The target was the HTH-type transcriptional regulator KmtR from Thiomonas sp.

Target sequence: MVAEETIELLRAMANRRRLILLSLLLDGEHNVSALQALSGHTQACVSQHLAVMRKARLVAAQRRGHSVVYRLQPQVAGAVRELLGACLAPT

Starting nanobody, numbered sequentially along its chain: QVQLQESGGGLVQPGGSLRLSCAASGFTGGSPPMRWYRQAPGEEREFVAFITSSLGITNYADSVKGRFTISRDNGKNTLYLQMNSLKPEDTAVYFCVAVDRRQRVSWGQGTQVTVSS

Structure prediction before any mutation:
Amino acid sequence: MVAEETIELLRAMANRRRLILLSLLLDGEHNVSALQALSGHTQACVSQHLAVMRKARLVAAQRRGHSVVYRLQPQVAGAVRELLGACLAPT
Amino acid sequence: QVQLQESGGGLVQPGGSLRLSCAASGFTGGSPPMRWYRQAPGEEREFVAFITSSLGITNYADSVKGRFTISRDNGKNTLYLQMNSLKPEDTAVYFCVAVDRRQRVSWGQGTQVTVSS
């Protein structure tokens, strides 16, 4: 039984807005306000997509002082980088 | 805090081209992620384009795809926007935005682009 977890991870990646957020998280950790400013999406939209990706274990939330930052889960970061590099890199 | 200076705006005829620049300074560490926004009179700010620092992944608003190209000079921390086939609808103040490692968002003062006969 190959991995319901793998299927859920791929489903969580299969969204234009989530791919944009993942590409931004390859540059480093960001809080919701930074992702909002960098993506151009509303705070509610960013938060909803981060929740989907966190449930799928693509991203993790971590407290940094008074704020929460998001980052790629280390076990998937390499695969995300390879996929986004192959699929979204400039043509 | 990061400081941003846009330049390259001006008056151009429909179908013309402009190249905008955004120079970033006052940050620590590597190049911050940066992007272009625009704001037409009486309208809200609109996303135009971004480029990621690590992989050079680009994204564009549908209204500018195929006409605008974002790029950056990694050595100079300068973001560029090449605007071709300009239309009157592209008339706006163009801003660059950067986010530093402490999650602080910085906006430039903007450069005016006017596309008119």
């Amino acid at each position: 039984m190959v991995a319901e977890e793998t299927i859920e991870l791929l489903r969580a990646m299969a969204n234009r807005r989530r791919l944009i957020l993942l590409s931004l998280l390859l540059d480093g950790e960001h809080n919701v306000s930074a992702l909002q400013a960098l993506s151009g999406h509303t705070q509610a939209c960013v938060s909803q997509h981060l929740a989907v990706m966190r449930k799928a274990r693509l991203v993790a939330a971590q407290r940094r002082g008074h704020s929460v930052v998001y980052r790629l889960q280390p076990q998937v970061a390499g695969a995300v980088r390879e996929l986004l590099g192959a699929c979204l890199a400039p043509t | 805090q990061v400081q941003l200076q846009e330049s390259g705006g001006g008056l151009v005829q429909p179908g013309g081209s402009l190249r905008l620049s955004c120079a970033a300074s006052g940050f620590t560490g590597g190049s911050p992620p940066m992007r272009w926004y625009r704001q037409a009179p009486g309208e809200e700010r609109e996303f135009v384009a971004f480029i990621t620092s690590s992989l050079g992944i680009t994204n564009y608003a549908d209204s500018v795809k195929g006409r605008f190209t974002i790029s950056r000079d990694n050595g100079k921390n300068t973001l560029y926007l090449q605007m071709n086939s300009l239309k009157p609808e592209d008339t706006a103040v163009y801003f660059c935005v950067a986010v530093d490692r402490r999650q602080r968002v910085s906006w430039g003062q903007g450069t005016q682009v006017t596309v008119s006969s």

All structures and binding effects here were computed, and confirming them would take experiments.

The first trial put asparagine in place of the nanobody's Thr52 and tyrosine in place of Ser54, both in the CDR2 loop. Thr52 had rested against target Ser23, while Ser54 had hydrogen-bonded to target Asp27 through both backbone and side chain. Predicted binding was weaker, and the starting design remained the incumbent, the best so far. The variant could not be placed reliably on the target, and neither mutation could be blamed individually.

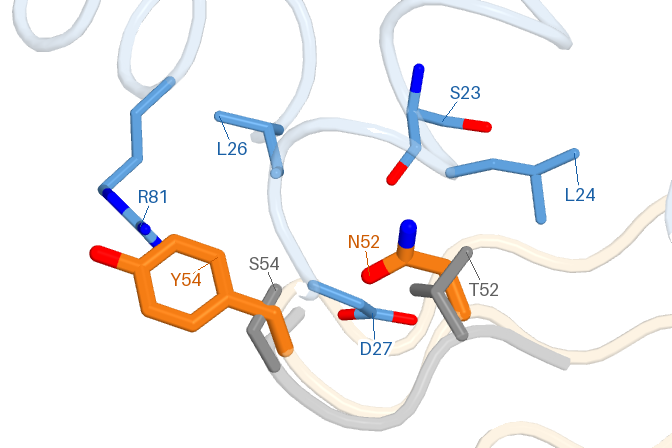
Asparagine and tyrosine (orange) in place of Thr52 and Ser54 (gray), laid onto the earlier pose beside target Ser23, Asp27 and Arg81 (blue). These views use one predicted model apiece and draw its polar contacts as dashes; some don't hold up in repeat predictions, and the text doesn't count them.

Next came serine in place of Gly30, a CDR1 residue with no lasting target contact. Predicted binding was essentially unchanged, and the mutation was dropped. Serine made no steady contact either. Elsewhere, binder Ser54 gained a hydrogen bond to target Arg81, while binder Ile57 and Asn59 lost their packing against target Ser23 and Ile20, respectively, shifts that may have cancelled out.

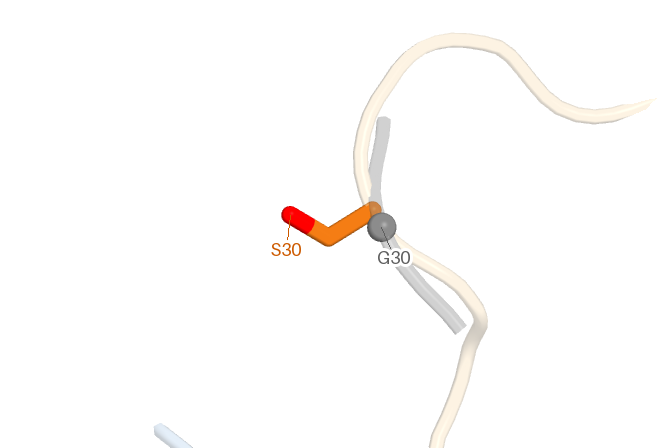
Serine in place of Gly30, with no target residue near enough to draw.

Methionine in place of Gly56 altered a CDR2 position that had only grazed target Pro90. The variant came out level in the prediction and was not kept. Methionine did lie against Pro90, but covering a residue at the end of the target chain apparently added little.

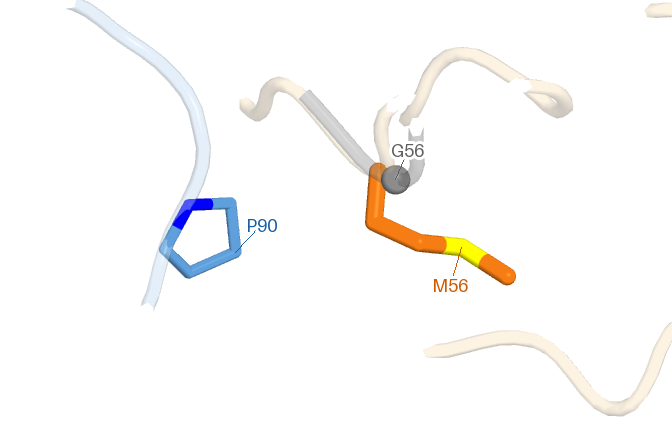
Methionine in place of Gly56, beside target Pro90.

The fourth trial combined lysine in place of Gly56, near target Pro90, with serine in place of Asn59, which had leaned on target Ile20. The pair was predicted to weaken binding and was discarded. No dependable pose emerged. The shorter serine might have lost the Ile20 contact, but its effect could not be separated from the lysine's.

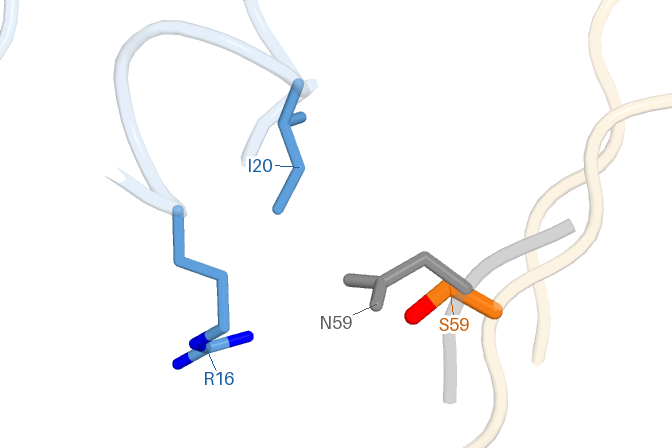
Serine in place of Asn59, near target Arg16 and Ile20.

Arginine in place of Pro33 was then paired with glutamate in place of Gly56. The CDR1 proline had packed against target Leu38, and the glycine had skimmed target Pro90. This design came out behind in the prediction, so the incumbent stood. Its binding geometry was uncertain. A long, charged arginine plausibly suited the nonpolar leucine less well than proline, although glutamate may have contributed.

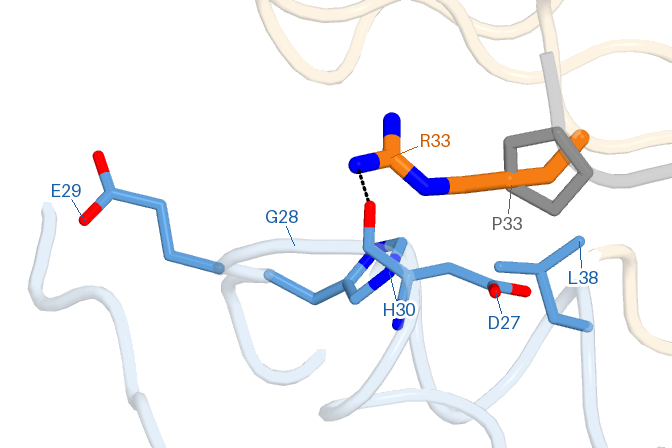
Arginine in place of Pro33, near target Asp27, His30 and Leu38.

The sixth trial introduced aspartate in place of Arg35 and asparagine in place of Ser54. Arg35, in CDR1, had touched target Leu38 and Ser39 and hydrogen-bonded to the Leu38 backbone; Ser54 had bonded to target Asp27. Predicted binding was weaker, and neither mutation was retained. No trustworthy contacts were available. Aspartate's side chain cannot donate a hydrogen bond to a backbone carbonyl, a possible cause that this pair did not isolate.

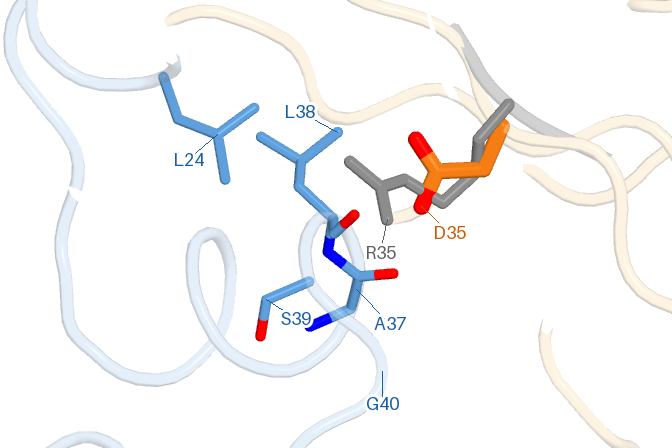
Aspartate in place of Arg35, laid onto the earlier pose near target Ala37, Leu38 and Ser39.

Serine in place of Gly29 came with arginine in place of Ser53. Gly29 had no regular partner, whereas Ser53 had made backbone and side-chain hydrogen bonds to target Asp27. Predicted binding hardly moved, leaving the incumbent in place. Ser29 found no partner either. Arg53 kept the backbone bond and packed against Asp27, suggesting that packing could substitute for the serine hydroxyl.

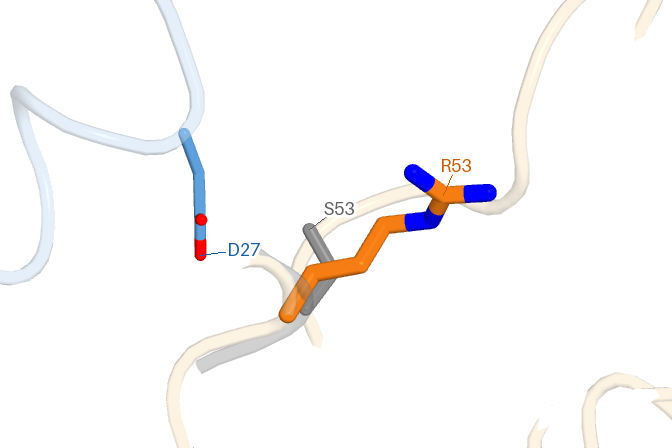
Arginine in place of Ser53, beside target Asp27.

Tyrosine in place of Leu55 enlarged a CDR2 residue that had lightly brushed target Leu26, Arg81, Leu84, Gly85 and Pro90. The mutation was predicted to weaken binding and was set aside. Without a reliable pose, one could only infer that the rigid ring fitted poorly among these neighbors.

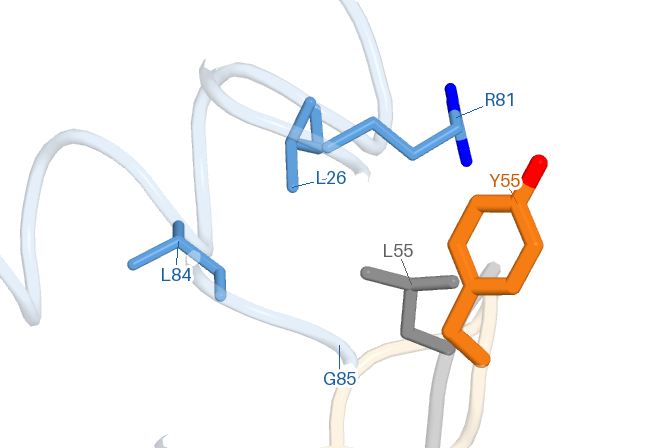
Tyrosine in place of Leu55, laid onto the earlier pose near target Leu26, Arg81, Leu84 and Gly85.

In CDR3, isoleucine went in place of Val105, which had sat against target Ala37. The prediction showed no real difference, so valine stayed. Isoleucine reached target Ser33 as well as Ala37, but the added contact brought no evident benefit.

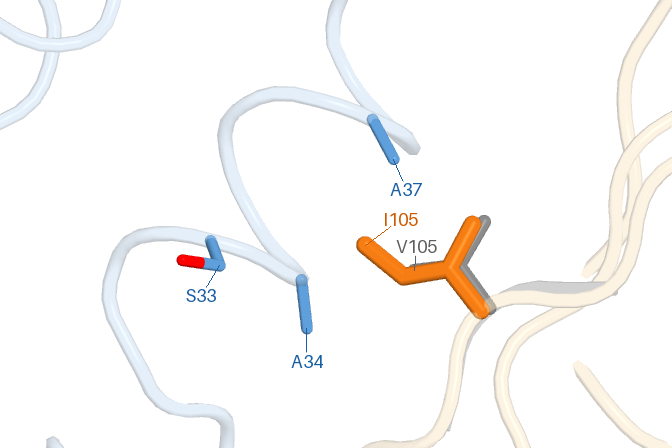
Isoleucine in place of Val105, near target Ser33, Ala34 and Ala37.

The tenth trial put phenylalanine in place of Ser54, a partner of target Asp27, and arginine in place of Gln103. This CDR3 glutamine had hydrogen-bonded to target His30 and the backbones of Glu29 and Asn31, while packing against His30 and Asn31. The pair came out behind in the prediction and was dropped. Its pose was unresolved. Losing an amide that both donates and accepts hydrogen bonds may have mattered, though neither mutation was tested alone.

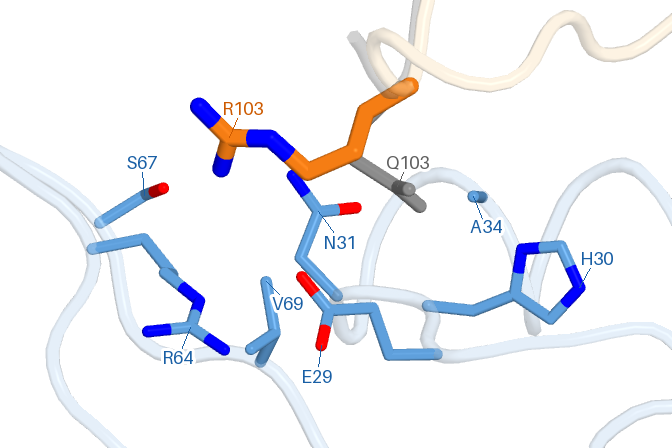
Arginine in place of Gln103, laid onto the earlier pose near target Glu29, His30 and Asn31.

Glutamine in place of Arg35 was tried with arginine in place of Ser54. The old residues had engaged target Leu38 and Ser39, and target Asp27, respectively. Predicted binding was much stronger, and this variant became the incumbent. Gln35 still touched Leu38 but hydrogen-bonded to the target's Ala37 backbone, and binder Phe50 gained contact with Ser39. Arg54 kept the backbone bond to Asp27 and packed against it, despite lying near the target's positively charged Arg81. A neutral donor at 35, fuller contact at 54, or both could have produced the gain.

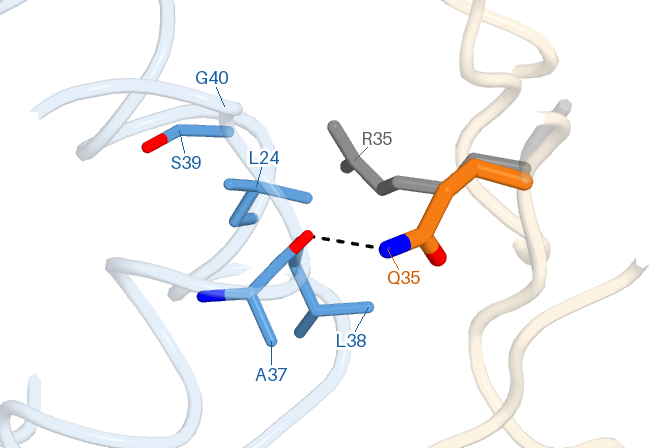
Glutamine in place of Arg35, near target Ala37, Leu38 and Ser39.

On that background, leucine in place of Ser53 removed a hydroxyl that had bonded to target Asp27. The design came out far ahead in the prediction and took over as incumbent. Leu53 preserved the backbone hydrogen bond and lay against Asp27, while binder Arg54 stopped packing there. Position 53 seemed to profit from nonpolar bulk, although the contacts did not explain so large a gain.

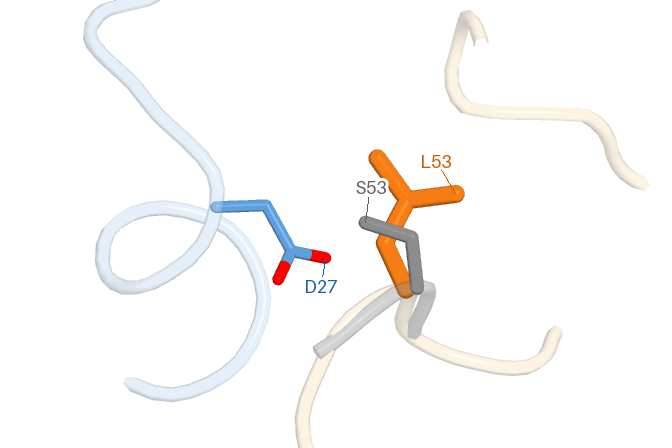
Leucine in place of Ser53, beside target Asp27.

Asparagine in place of Gln103 shortened the side chain bonded to target Glu29, His30 and Asn31. Predicted binding was about the same, and glutamine was retained. Asparagine kept those hydrogen bonds and also touched target Ala34, suggesting that the amide mattered more than its exact reach.

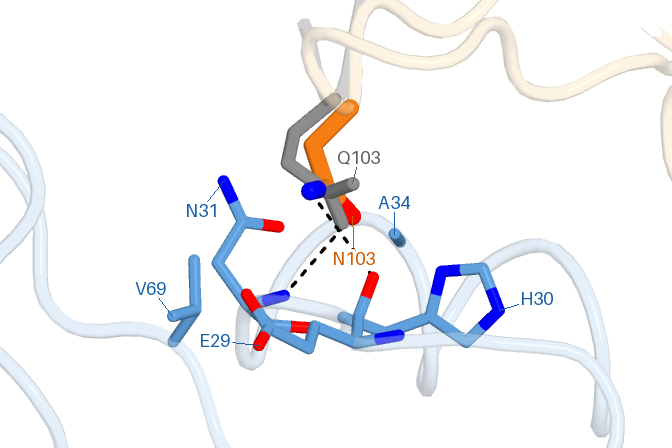
Asparagine in place of Gln103, near target Glu29, His30, Asn31 and Ala34.

The fourteenth trial put methionine in place of Leu55, which by then rested on target Leu84. The two designs were roughly tied in the prediction, so leucine stayed. Methionine packed against target Arg81 and Gly85 instead, and binder Arg54 gained a hydrogen bond to the target's Leu26 backbone. The flexible chain apparently traded one contact for others of similar worth.

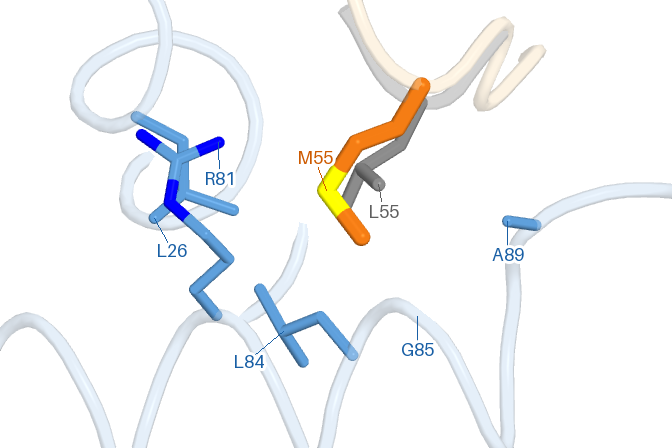
Methionine in place of Leu55, near target Arg81, Leu84 and Gly85.

Histidine in place of Val99 changed a CDR3 residue nestled against target Ala34 and Leu38. Predicted binding was far weaker, and the mutation was rejected. No convincing pose was found; a larger, polar ring probably suited this nonpolar patch poorly.

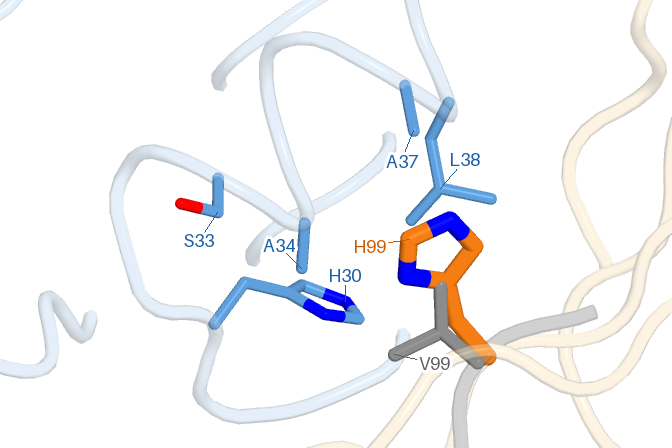
Histidine in place of Val99, near target His30, Ala34 and Leu38.

Serine in place of Thr52 removed a methyl group from a residue touching target Ser23 and Leu24. This was predicted to strengthen binding, and the variant became the incumbent. Ser52 only grazed target Ser23 and Asp27. Binder Phe47 gained packing against target Leu38, and binder Arg54 against Asp27, while binder Ile57 lost contact with target Ser23 and Ala89. The smaller residue may have let its neighbors settle more favorably.

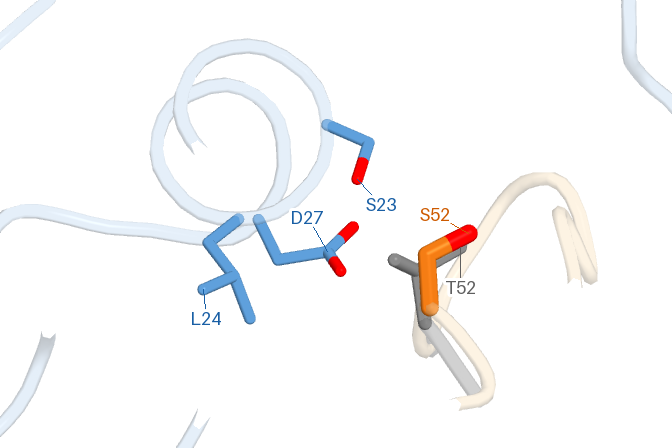
Serine in place of Thr52, near target Ser23, Leu24 and Asp27.

Leucine in place of Val99 lengthened the side chain facing target Ala34 and Leu38. It came out far behind in the prediction, so valine remained. Leucine kept both contacts and added target His30, but binder Phe47 lost its packing against Leu38. Together with the histidine result, this suggested a limit on size, even for a nonpolar residue.

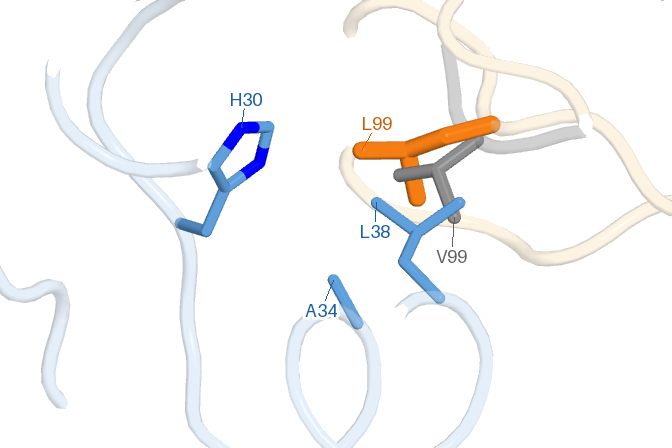
Leucine in place of Val99, near target His30, Ala34 and Leu38.

Tryptophan was then tried in place of Arg54. The arginine had engaged target Asp27 through a salt bridge, packing and a backbone hydrogen bond, and had bonded to the target's Leu26 backbone while lying near Arg81. Predicted binding was little changed, and the incumbent stood. Tryptophan kept only the backbone bond and packing with Asp27. Perhaps those sufficed, or relief from charge repulsion offset the losses.

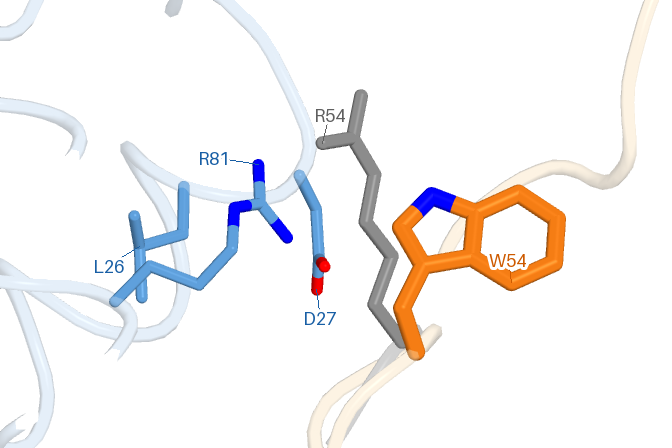
Tryptophan in place of Arg54, near target Leu26, Asp27 and Arg81.

The best design overall carried glutamine in place of Arg35, serine in place of Thr52, leucine in place of Ser53 and arginine in place of Ser54. Its interface was modelled with confidence, and its predicted binding was far stronger than the starting nanobody's.

Final sequence: QVQLQESGGGLVQPGGSLRLSCAASGFTGGSPPMQWYRQAPGEEREFVAFISLRLGITNYADSVKGRFTISRDNGKNTLYLQMNSLKPEDTAVYFCVAVDRRQRVSWGQGTQVTVSS

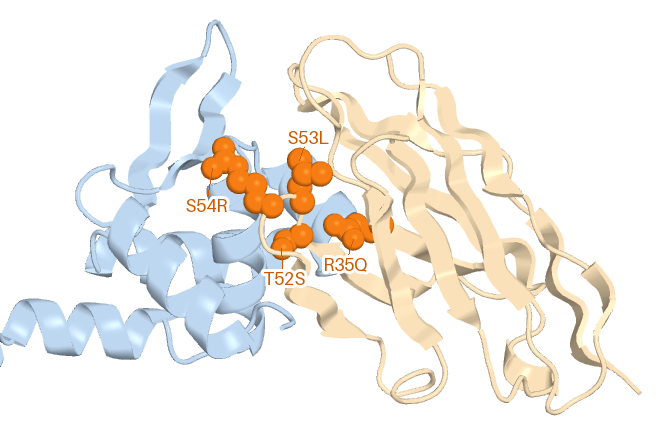
The final complex, with the target pale blue, the binder pale orange and the mutated side chains as orange spheres.

Taken together, the predictions favored a binder that surrounded target Ala34, Ala37 and Leu38 using Pro33, Gln35, Tyr37, Phe47, Val99 and Val105. Position 99 called for compact valine, whereas 105 also accepted isoleucine. An amide at binder position 103 suited the target loop from Glu29 to Asn31.

In CDR2, the predictions favored small serine at 52, leucine at 53, and backbone hydrogen bonds from 53 and 54 to target Asp27, with arginine or tryptophan serving comparably at 54. Binder Phe50 and Asn59 covered target Ile20, while the nonpolar binder residues Leu55 and Ile57 met the target helix around Leu84.

The clearest things to avoid, by prediction, were larger residues at 99 and tyrosine at 55. Arginine at 33 or 103, aspartate at 35, asparagine at 52 and serine at 59 also deserved caution, though each appeared only alongside another mutation.